# Binder design against a TetR-type protein from Levilactobacillus

The target was an HTH tetR-type domain-containing protein from Levilactobacillus.

Target sequence, possibly one domain of the protein: MDRRTLKTQRLIKDTLLQLLQRKPLHKITVSEITQIANIGRGTFYVHYPDVDSLYDQIINEAIDNLTELFDQTYPSGAGNADFVALFRAVTQYLTANATLFCVLLQNQKSGKVIRQIKNLFAQRIMTERQFDPNDPEIQVTVTFTIAGAIGALTDWLTGDLDVSADQLAQIIDKILAKF

Starting minibinder: SVEEKMEEFGDELEEEKERGASPEDLYDMARDFFDKELSDGEDLSKVEQFFLLLFFLIFKFLFIFFSGKDR

Predicted starting complex, target first:
Amino acid sequence: MDRRTLKTQRLIKDTLLQLLQRKPLHKITVSEITQIANIGRGTFYVHYPDVDSLYDQIINEAIDNLTELFDQTYPSGAGNADFVALFRAVTQYLTANATLFCVLLQNQKSGKVIRQIKNLFAQRIMTERQFDPNDPEIQVTVTFTIAGAIGALTDWLTGDLDVSADQLAQIIDKILAKF
Amino acid sequence: SVEEKMEEFGDELEEEKERGASPEDLYDMARDFFDKELSDGEDLSKVEQFFLLLFFLIFKFLFIFFSGKDR
Repeated sequence: MDRRTLKTQRLIKDTLLQLLQRKPLHKITVSEITQIANIGRGTFYVHYPDVDSLYDQIINEAIDNLTELFDQTYPSGAGNADFVALFRAVTQYLTANATLFCVLLQNQKSGKVIRQIKNLFAQRIMTERQFDPNDPEIQVTVTFTIAGAIGALTDWLTGDLDVSADQLAQIIDKILAKF
Repeated sequence: SVEEKMEEFGDELEEEKERGASPEDLYDMARDFFDKELSDGEDLSKVEQFFLLLFFLIFKFLFIFFSGKDR
């Protein structure tokens, strides 16, 4: 991909992310994006068929960046995560990406984002623990526990659970200890 | 700032790791840091707290609740 194409794609993505801080995805049009980005509508359509496809690519890139975060904590051939390296990577990721995920988790496609995070966690756990991916009891157990824990975290984020962050963490720990 | 607190705490974790602290010990330190220094809502946004809770969750699954990593 050439440098001009990357610059144009970045400009379009940054424009959509700016708009998403003020209004929901379904109210954003190609015309609005192209007017703010100061590009032609034809230029937009060279890169993306519509706003939904543009947004889907932003989601996919965010999940890819999160995947790279975990990959950086597992050196090739070592098999062990370094807790300190993971902590530093997570705090740097928070500094760089909290606004993006605030937008993504509060928009119409938040279920897709949450599902992709769940899939990433499940895959990482299966690989790092060397679980048999063909054992249905293990597959269902990992999927069930991750889905339940992330569901509670997302309900807490949206205000549907009236507990402190520390209480939530302690209660999830008690629930998980029963498995 | 919160960023400075996190960098300083990262240095403390590194020192304890070099002293031979287990992953469980480092996790307990990090949870205590979160509870005492970060969880009052003035220091971190709710979305930032959500990501730290996700980190604690994935760490538990990787190292504590389903432990059995080889070698």

All structures and outcomes here were computed, so each verdict is a prediction rather than a measurement.

## Trial 1: Glu7 to Asn, Phe9 to Gln

The starting design, the first template, received asparagine in place of Glu7 and glutamine in place of Phe9. In this first helix, Glu7 had grazed the target's Arg88 and Phe9 had rested on its Phe87. The pair was predicted to impair binding greatly. No reliable complex emerged; losing an aromatic contact may have contributed.

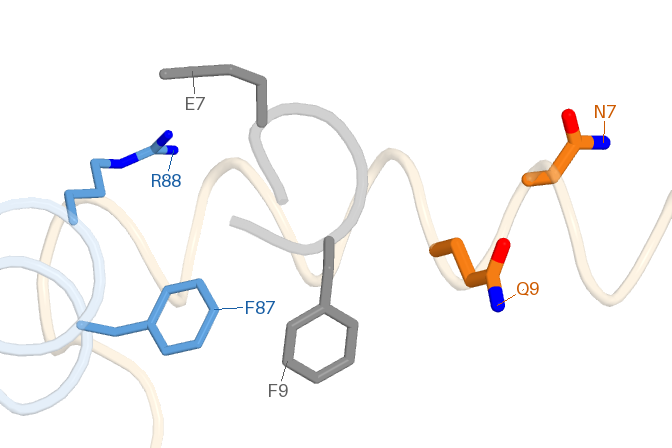
Asn7 and Gln9 overlaid on the earlier pose near Phe87 and Arg88, with old side chains gray, new ones orange and target residues blue. Here and below, any dashes link polar atoms that lie close in one sampled model; the text counts only contacts that most of the models share.

## Trial 2: Leu62 to Met, Asp70 to Lys

Methionine went in place of Leu62, which met the target's Ile125 and Glu128 from the third helix, and lysine in place of Asp70, a tail residue without steady contacts. Predicted binding was about the same. Met62 kept both partners and added the target's Tyr74 and Arg129, apparently an adequate hydrophobic substitute.

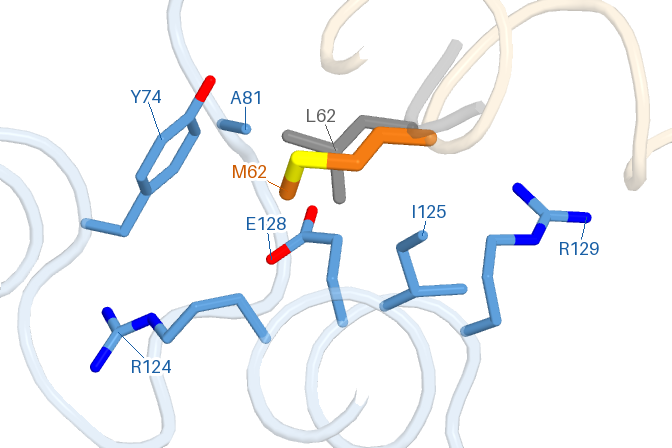
Leu62 to Met beside target Tyr74, Ile125, Glu128 and Arg129.

## Trial 3: Phe9 to Met, Lys46 to Gly

This trial put methionine in place of Phe9, neighbor of the target's Phe87, and glycine in place of Lys46, which lay against the target's Trp156 and Leu157 and hydrogen-bonded to the Trp156 backbone. It gave a poorer predicted binder. Met9 still reached Phe87, but Gly46 offered almost nothing, and the second helix lost contacts with the target's Ala165 and Asp166. Those losses plausibly mattered.

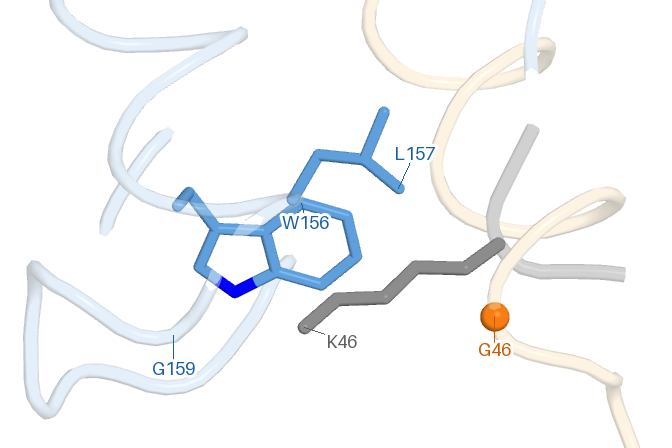
Lys46 to Gly near target Trp156 and Leu157.

## Trial 4: Glu7 to Ser, Leu53 to His

Serine stood in place of Glu7, at the edge of the target's Arg88, and histidine in place of Leu53, which nestled among its Leu153, Trp156 and Ala165. The variant was a far poorer predicted binder. Its placement was uncertain, perhaps because a polar ring suited that hydrophobic patch badly.

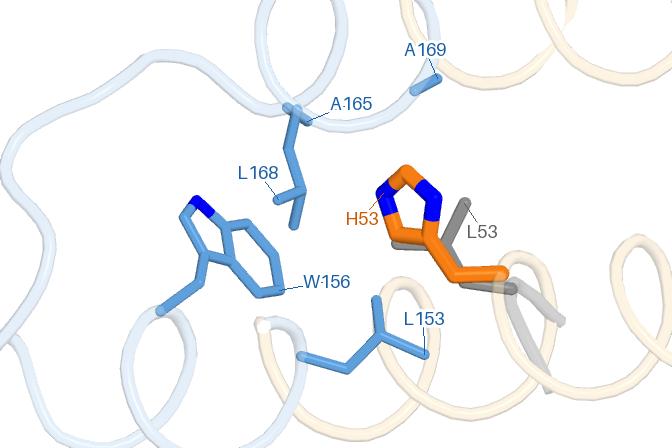
Leu53 to His among target Leu153, Trp156, Ala165, Leu168 and Ala169.

## Trial 5: Lys46 to Arg, Leu52 to Gln

The changes were arginine in place of Lys46, beside the target's Trp156 and Leu157, and glutamine in place of Leu52, against its Leu94. Together they were predicted to impair binding severely. With no dependable pose, neither the bulkier charged group nor the lost hydrophobic side chain could be singled out.

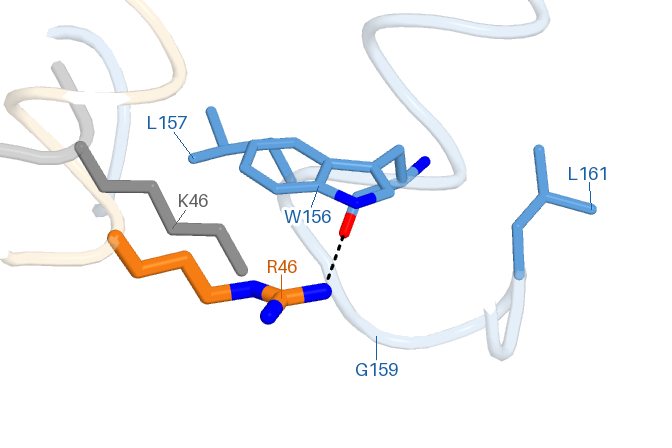
Lys46 to Arg near target Trp156, Leu157 and Leu161.

## Trial 6: Phe65 to Tyr, Asp70 to Asn

Tyrosine was tried in place of Phe65, which touched the target's Leu176, with asparagine in place of the unengaged Asp70. Predicted binding hardly moved. Tyr65 retained Leu176 and gained a backbone hydrogen bond with the target's Arg129, while Asn70 met its Phe131. Keeping the aromatic ring probably preserved the fit.

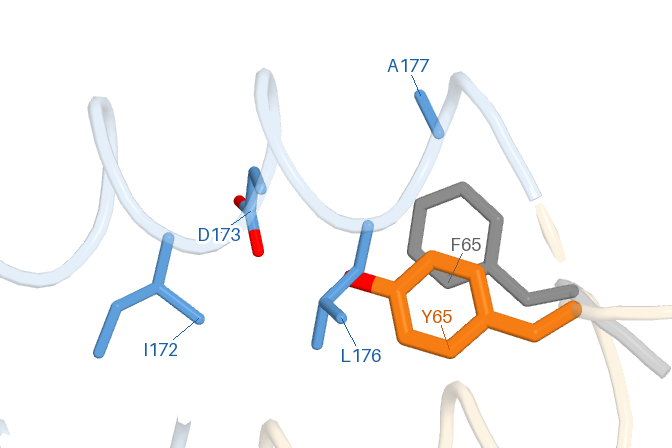
Phe65 to Tyr near target Ile172, Asp173 and Leu176.

## Trial 7: Leu13 to Ile, Leu54 to Asp

The binder received isoleucine in place of Leu13, which covered the target's Phe83, Val84 and Phe87, and aspartate in place of Leu54, which contacted its Phe121, Ile150 and Leu153. A much poorer predicted binder resulted. No trustworthy complex was found. Burying a carboxylate among hydrophobic residues is costly, making Asp54 the likelier cause.

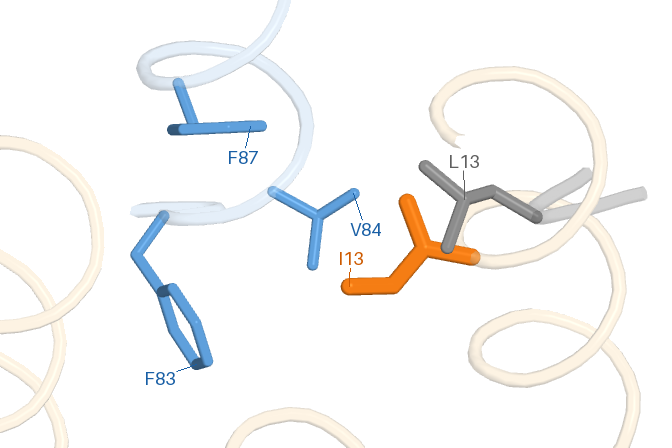
Leu13 to Ile beside target Phe83, Val84 and Phe87.

## Trial 8: Phe55 to Asn, Leu62 to Phe

Asparagine went in place of Phe55, which touched the target's Phe83, Leu86, Phe87 and Val90, and phenylalanine in place of Leu62, next to its Ile125 and Glu128. The pair was predicted to improve binding, and the variant became the template.

The binder shifted. Phe62 now met the target's Phe70, Tyr74 and Leu86, Asn55 made only glancing contacts, and the binder's Met6 and Phe34 reached the target's Phe87. Removing one ring and adding another may have let the helix settle more favorably, though neither change was tested alone.

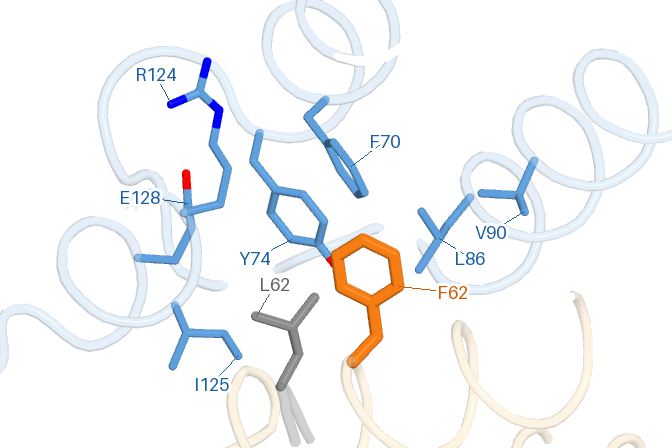
Leu62 to Phe among target Phe70, Tyr74, Leu86, Ile125 and Glu128.

## Trial 9: Phe61 to Leu, Phe65 to Trp

Next came leucine in place of Phe61, which touched the target's Thr145, Ile146 and Ala149, and tryptophan in place of Phe65, by now against its Ile125, Val142 and Thr145, with a backbone hydrogen bond to Arg129. This better predicted binder took over as the template.

Leu61 gave up Ala149. Trp65 kept the old partners, added the target's Phe131 and Thr141, and hydrogen-bonded to Thr145. An indole offers both more surface and a hydrogen-bond donor, and the smaller neighbor may have made room for it.

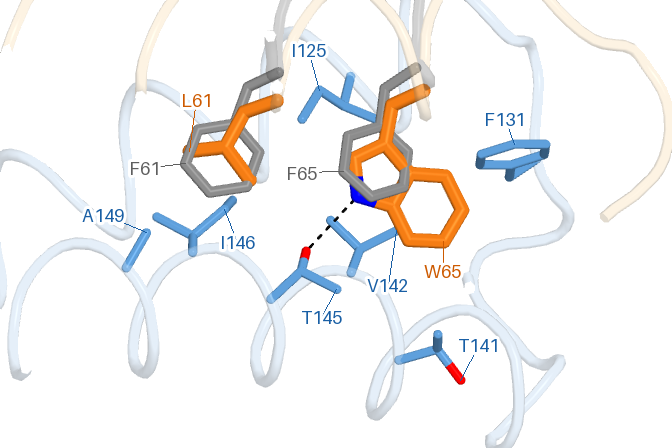
Phe65 to Trp and Phe61 to Leu near target Ile125, Phe131, Val142, Thr145 and Ile146.

## Trial 10: Asp11 to Glu, Leu53 to Met

This trial placed glutamate in place of Asp11, salt-bridged to the target's Arg88, and methionine in place of Leu53, surrounded by its Leu153, Trp156, Ala165, Leu168 and Ala169. The changes were predicted to impair binding sharply. Glu11 lost the salt bridge and Met53 lost Ala169, suggesting that length or shape mattered even when charge and hydrophobicity were conserved.

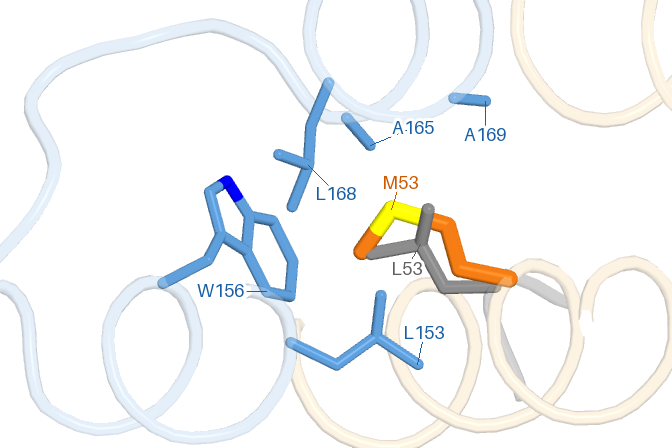
Leu53 to Met among target Leu153, Trp156, Ala165, Leu168 and Ala169.

## Trial 11: Leu13 to Met, Asn55 to Gly

Methionine stood in place of Leu13, against the target's Val84 and Phe87, and glycine in place of Asn55, against its Thr91. The outcome was a poorer predicted binder. Met13 added the target's Phe83, but Gly55 lost Thr91, and the first helix lost its Glu7 salt bridge and its contact with the target's Asp82. Glycine may also have loosened the third helix.

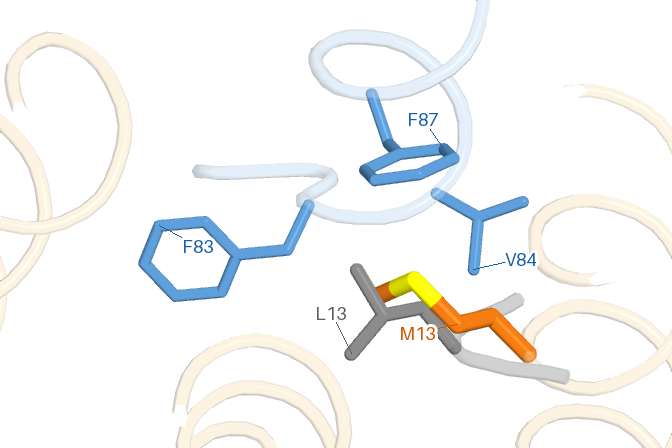
Leu13 to Met beside target Phe83, Val84 and Phe87.

## Trial 12: Asp35 to Leu, Ser39 to Ala

The second helix received leucine in place of Asp35 and alanine in place of Ser39, both of which had skimmed the target's Asp166. These changes were predicted to improve binding and were carried into the template.

Leu35 settled against the target's Ala169, Ala39 remained peripheral, and the binder's Leu26, Tyr27 and Ala30 gained contact with the target's Phe83. Trading an acid near another acid for a hydrophobic contact was a likely benefit, although the changes were not separated.

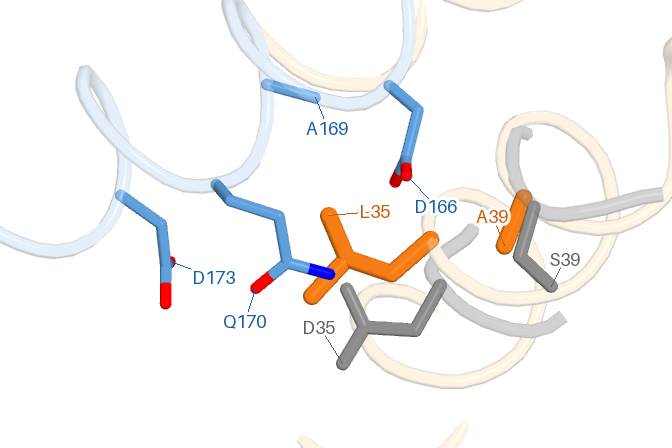
Asp35 to Leu and Ser39 to Ala near target Asp166 and Ala169.

## Trial 13: Gly10 to Thr, Leu57 to Val

Threonine went in place of Gly10, whose backbone hydrogen-bonded to the target's Arg88, and valine in place of Leu57, which touched its Ala149, Leu153 and Ile172. Predicted binding stayed level. Thr10 added a hydrogen bond to Arg88 and contact with the target's Phe87, while the shorter Val57 lost Ala149. Gains and losses may have balanced.

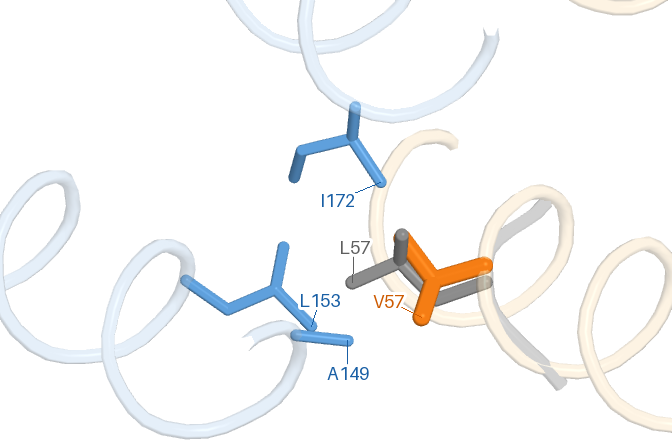
Leu57 to Val near target Ala149, Leu153 and Ile172.

## Trial 14: Val47 to Gln, Ser67 to Gly

The changes were glutamine in place of Val47, against the target's Thr99 and Cys102, and glycine in place of Ser67, a loop residue with no steady partner. They left predicted binding essentially unchanged. Gln47 hydrogen-bonded to the target's Gln21 instead, suggesting that this position could accept a polar group.

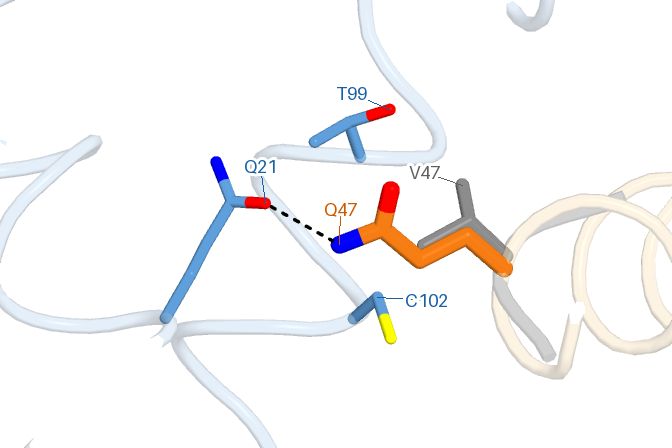
Val47 to Gln near target Gln21, Thr99 and Cys102.

## Trial 15: Gly10 to Thr, Met29 to Ile

Threonine in place of Gly10, the backbone partner of the target's Arg88, was now paired with isoleucine in place of Met29, which had no lasting target contact. The variant was a comparable predicted binder. Thr10 again engaged Arg88 and the target's Phe87, but the binder's Leu13 lost Phe87, perhaps offsetting the gain.

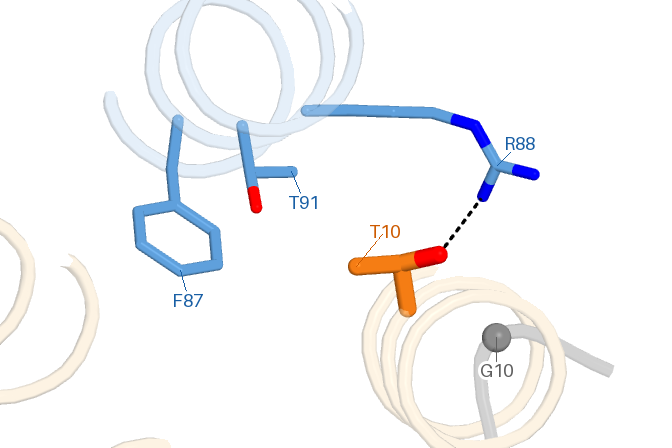
Gly10 to Thr near target Phe87, Arg88 and Thr91.

## Trial 16: Phe51 to Met, Asp70 to Asn

Methionine was tried in place of Phe51, which lay on the target's Leu94, Thr95 and Ala98, and asparagine in place of Asp70, which brushed its Arg129. Little changed in predicted binding. Met51 kept Thr95 and Ala98, and Asn70 reached the target's Phe179, so a ring at 51 seemed dispensable.

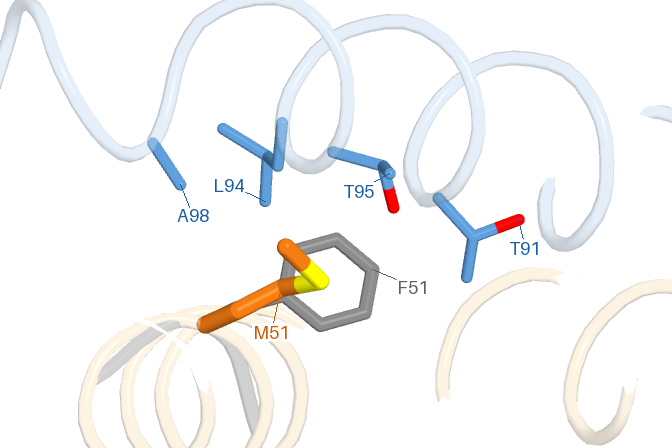
Phe51 to Met near target Leu94, Thr95 and Ala98.

## Trial 17: Glu3 to Ala, Val47 to Gln

The binder took alanine in place of Glu3, which touched the target's Thr95, and glutamine in place of Val47, beside its Thr99 and Cys102. Predicted binding was much as before. Ala3 lost contact and Gln47 only grazed its neighbors, implying that neither original contact was essential.

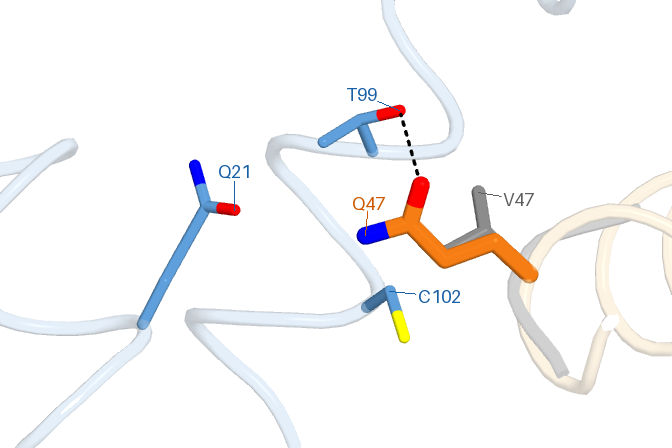
Val47 to Gln beside target Gln21, Thr99 and Cys102.

## Trial 18: Phe63 to Tyr, Lys69 to Pro

Tyrosine went in place of Phe63, which lacked a steady partner, and proline in place of Lys69, marginally touching the target's Arg129. The variant was neither a better nor a poorer predicted binder. Neither new residue engaged the target consistently, which probably explained the indifference.

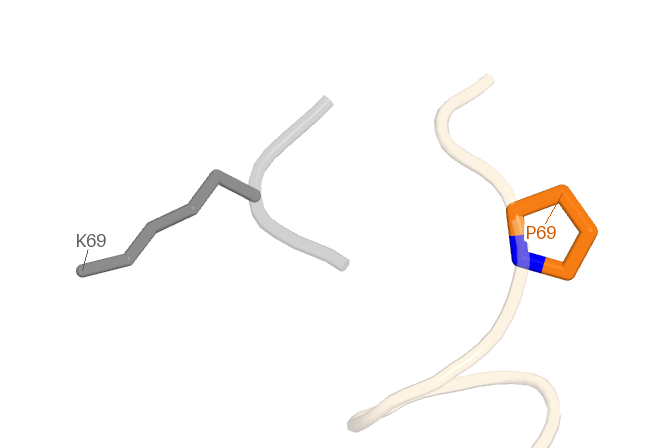
Lys69 to Pro, with the old binder overlaid on the new pose and no target residue close enough to draw.

## The final design and what the target wants

The best design came from trial 12 and carried Leu35, Ala39, Asn55, Leu61, Phe62 and Trp65. It was a far better predicted binder than the start, with a confidently modelled interface.

Final sequence: SVEEKMEEFGDELEEEKERGASPEDLYDMARDFFLKELADGEDLSKVEQFFLLLNFLIFKLFFIWFSGKDR

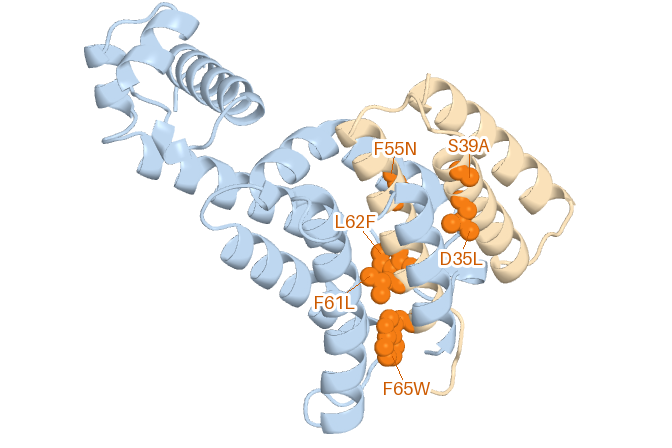
The final complex, with the target pale blue, the binder pale orange and side chains that differ from the start as orange spheres.

The predictions favored a largely hydrophobic third helix. Binder Phe50, Leu53, Leu54 and Leu57 gathered around the target's Leu153, while Phe59 and Phe62 presented rings to its Leu86 and nearby aromatics. Tryptophan at 65, alongside leucine at 61, supplied both bulk and a hydrogen bond to the target's Thr145. Asparagine sufficed at 55 when paired with Phe62.

Around this core, the predictions favored binder Phe9 and Leu13 against the target's Phe87, and leucine at 35 rather than an acid near its Asp166. Lys46 lay along the target's Trp156, and salt bridges joined binder Asp11 to target Arg88, Lys17 to Asp82, and Arg31 and Lys60 to Asp173.

Since changes came in pairs, the warnings are tentative. The predictions disfavored variants with polar or charged residues at binder positions 9, 52, 53 or 54, glycine at 46 or 55, or even conservative replacements of Asp11, Leu13, Lys46 or Leu53. Positions 3, 10, 29, 47, 63 and the tail tolerated the changes tried, without a predicted gain.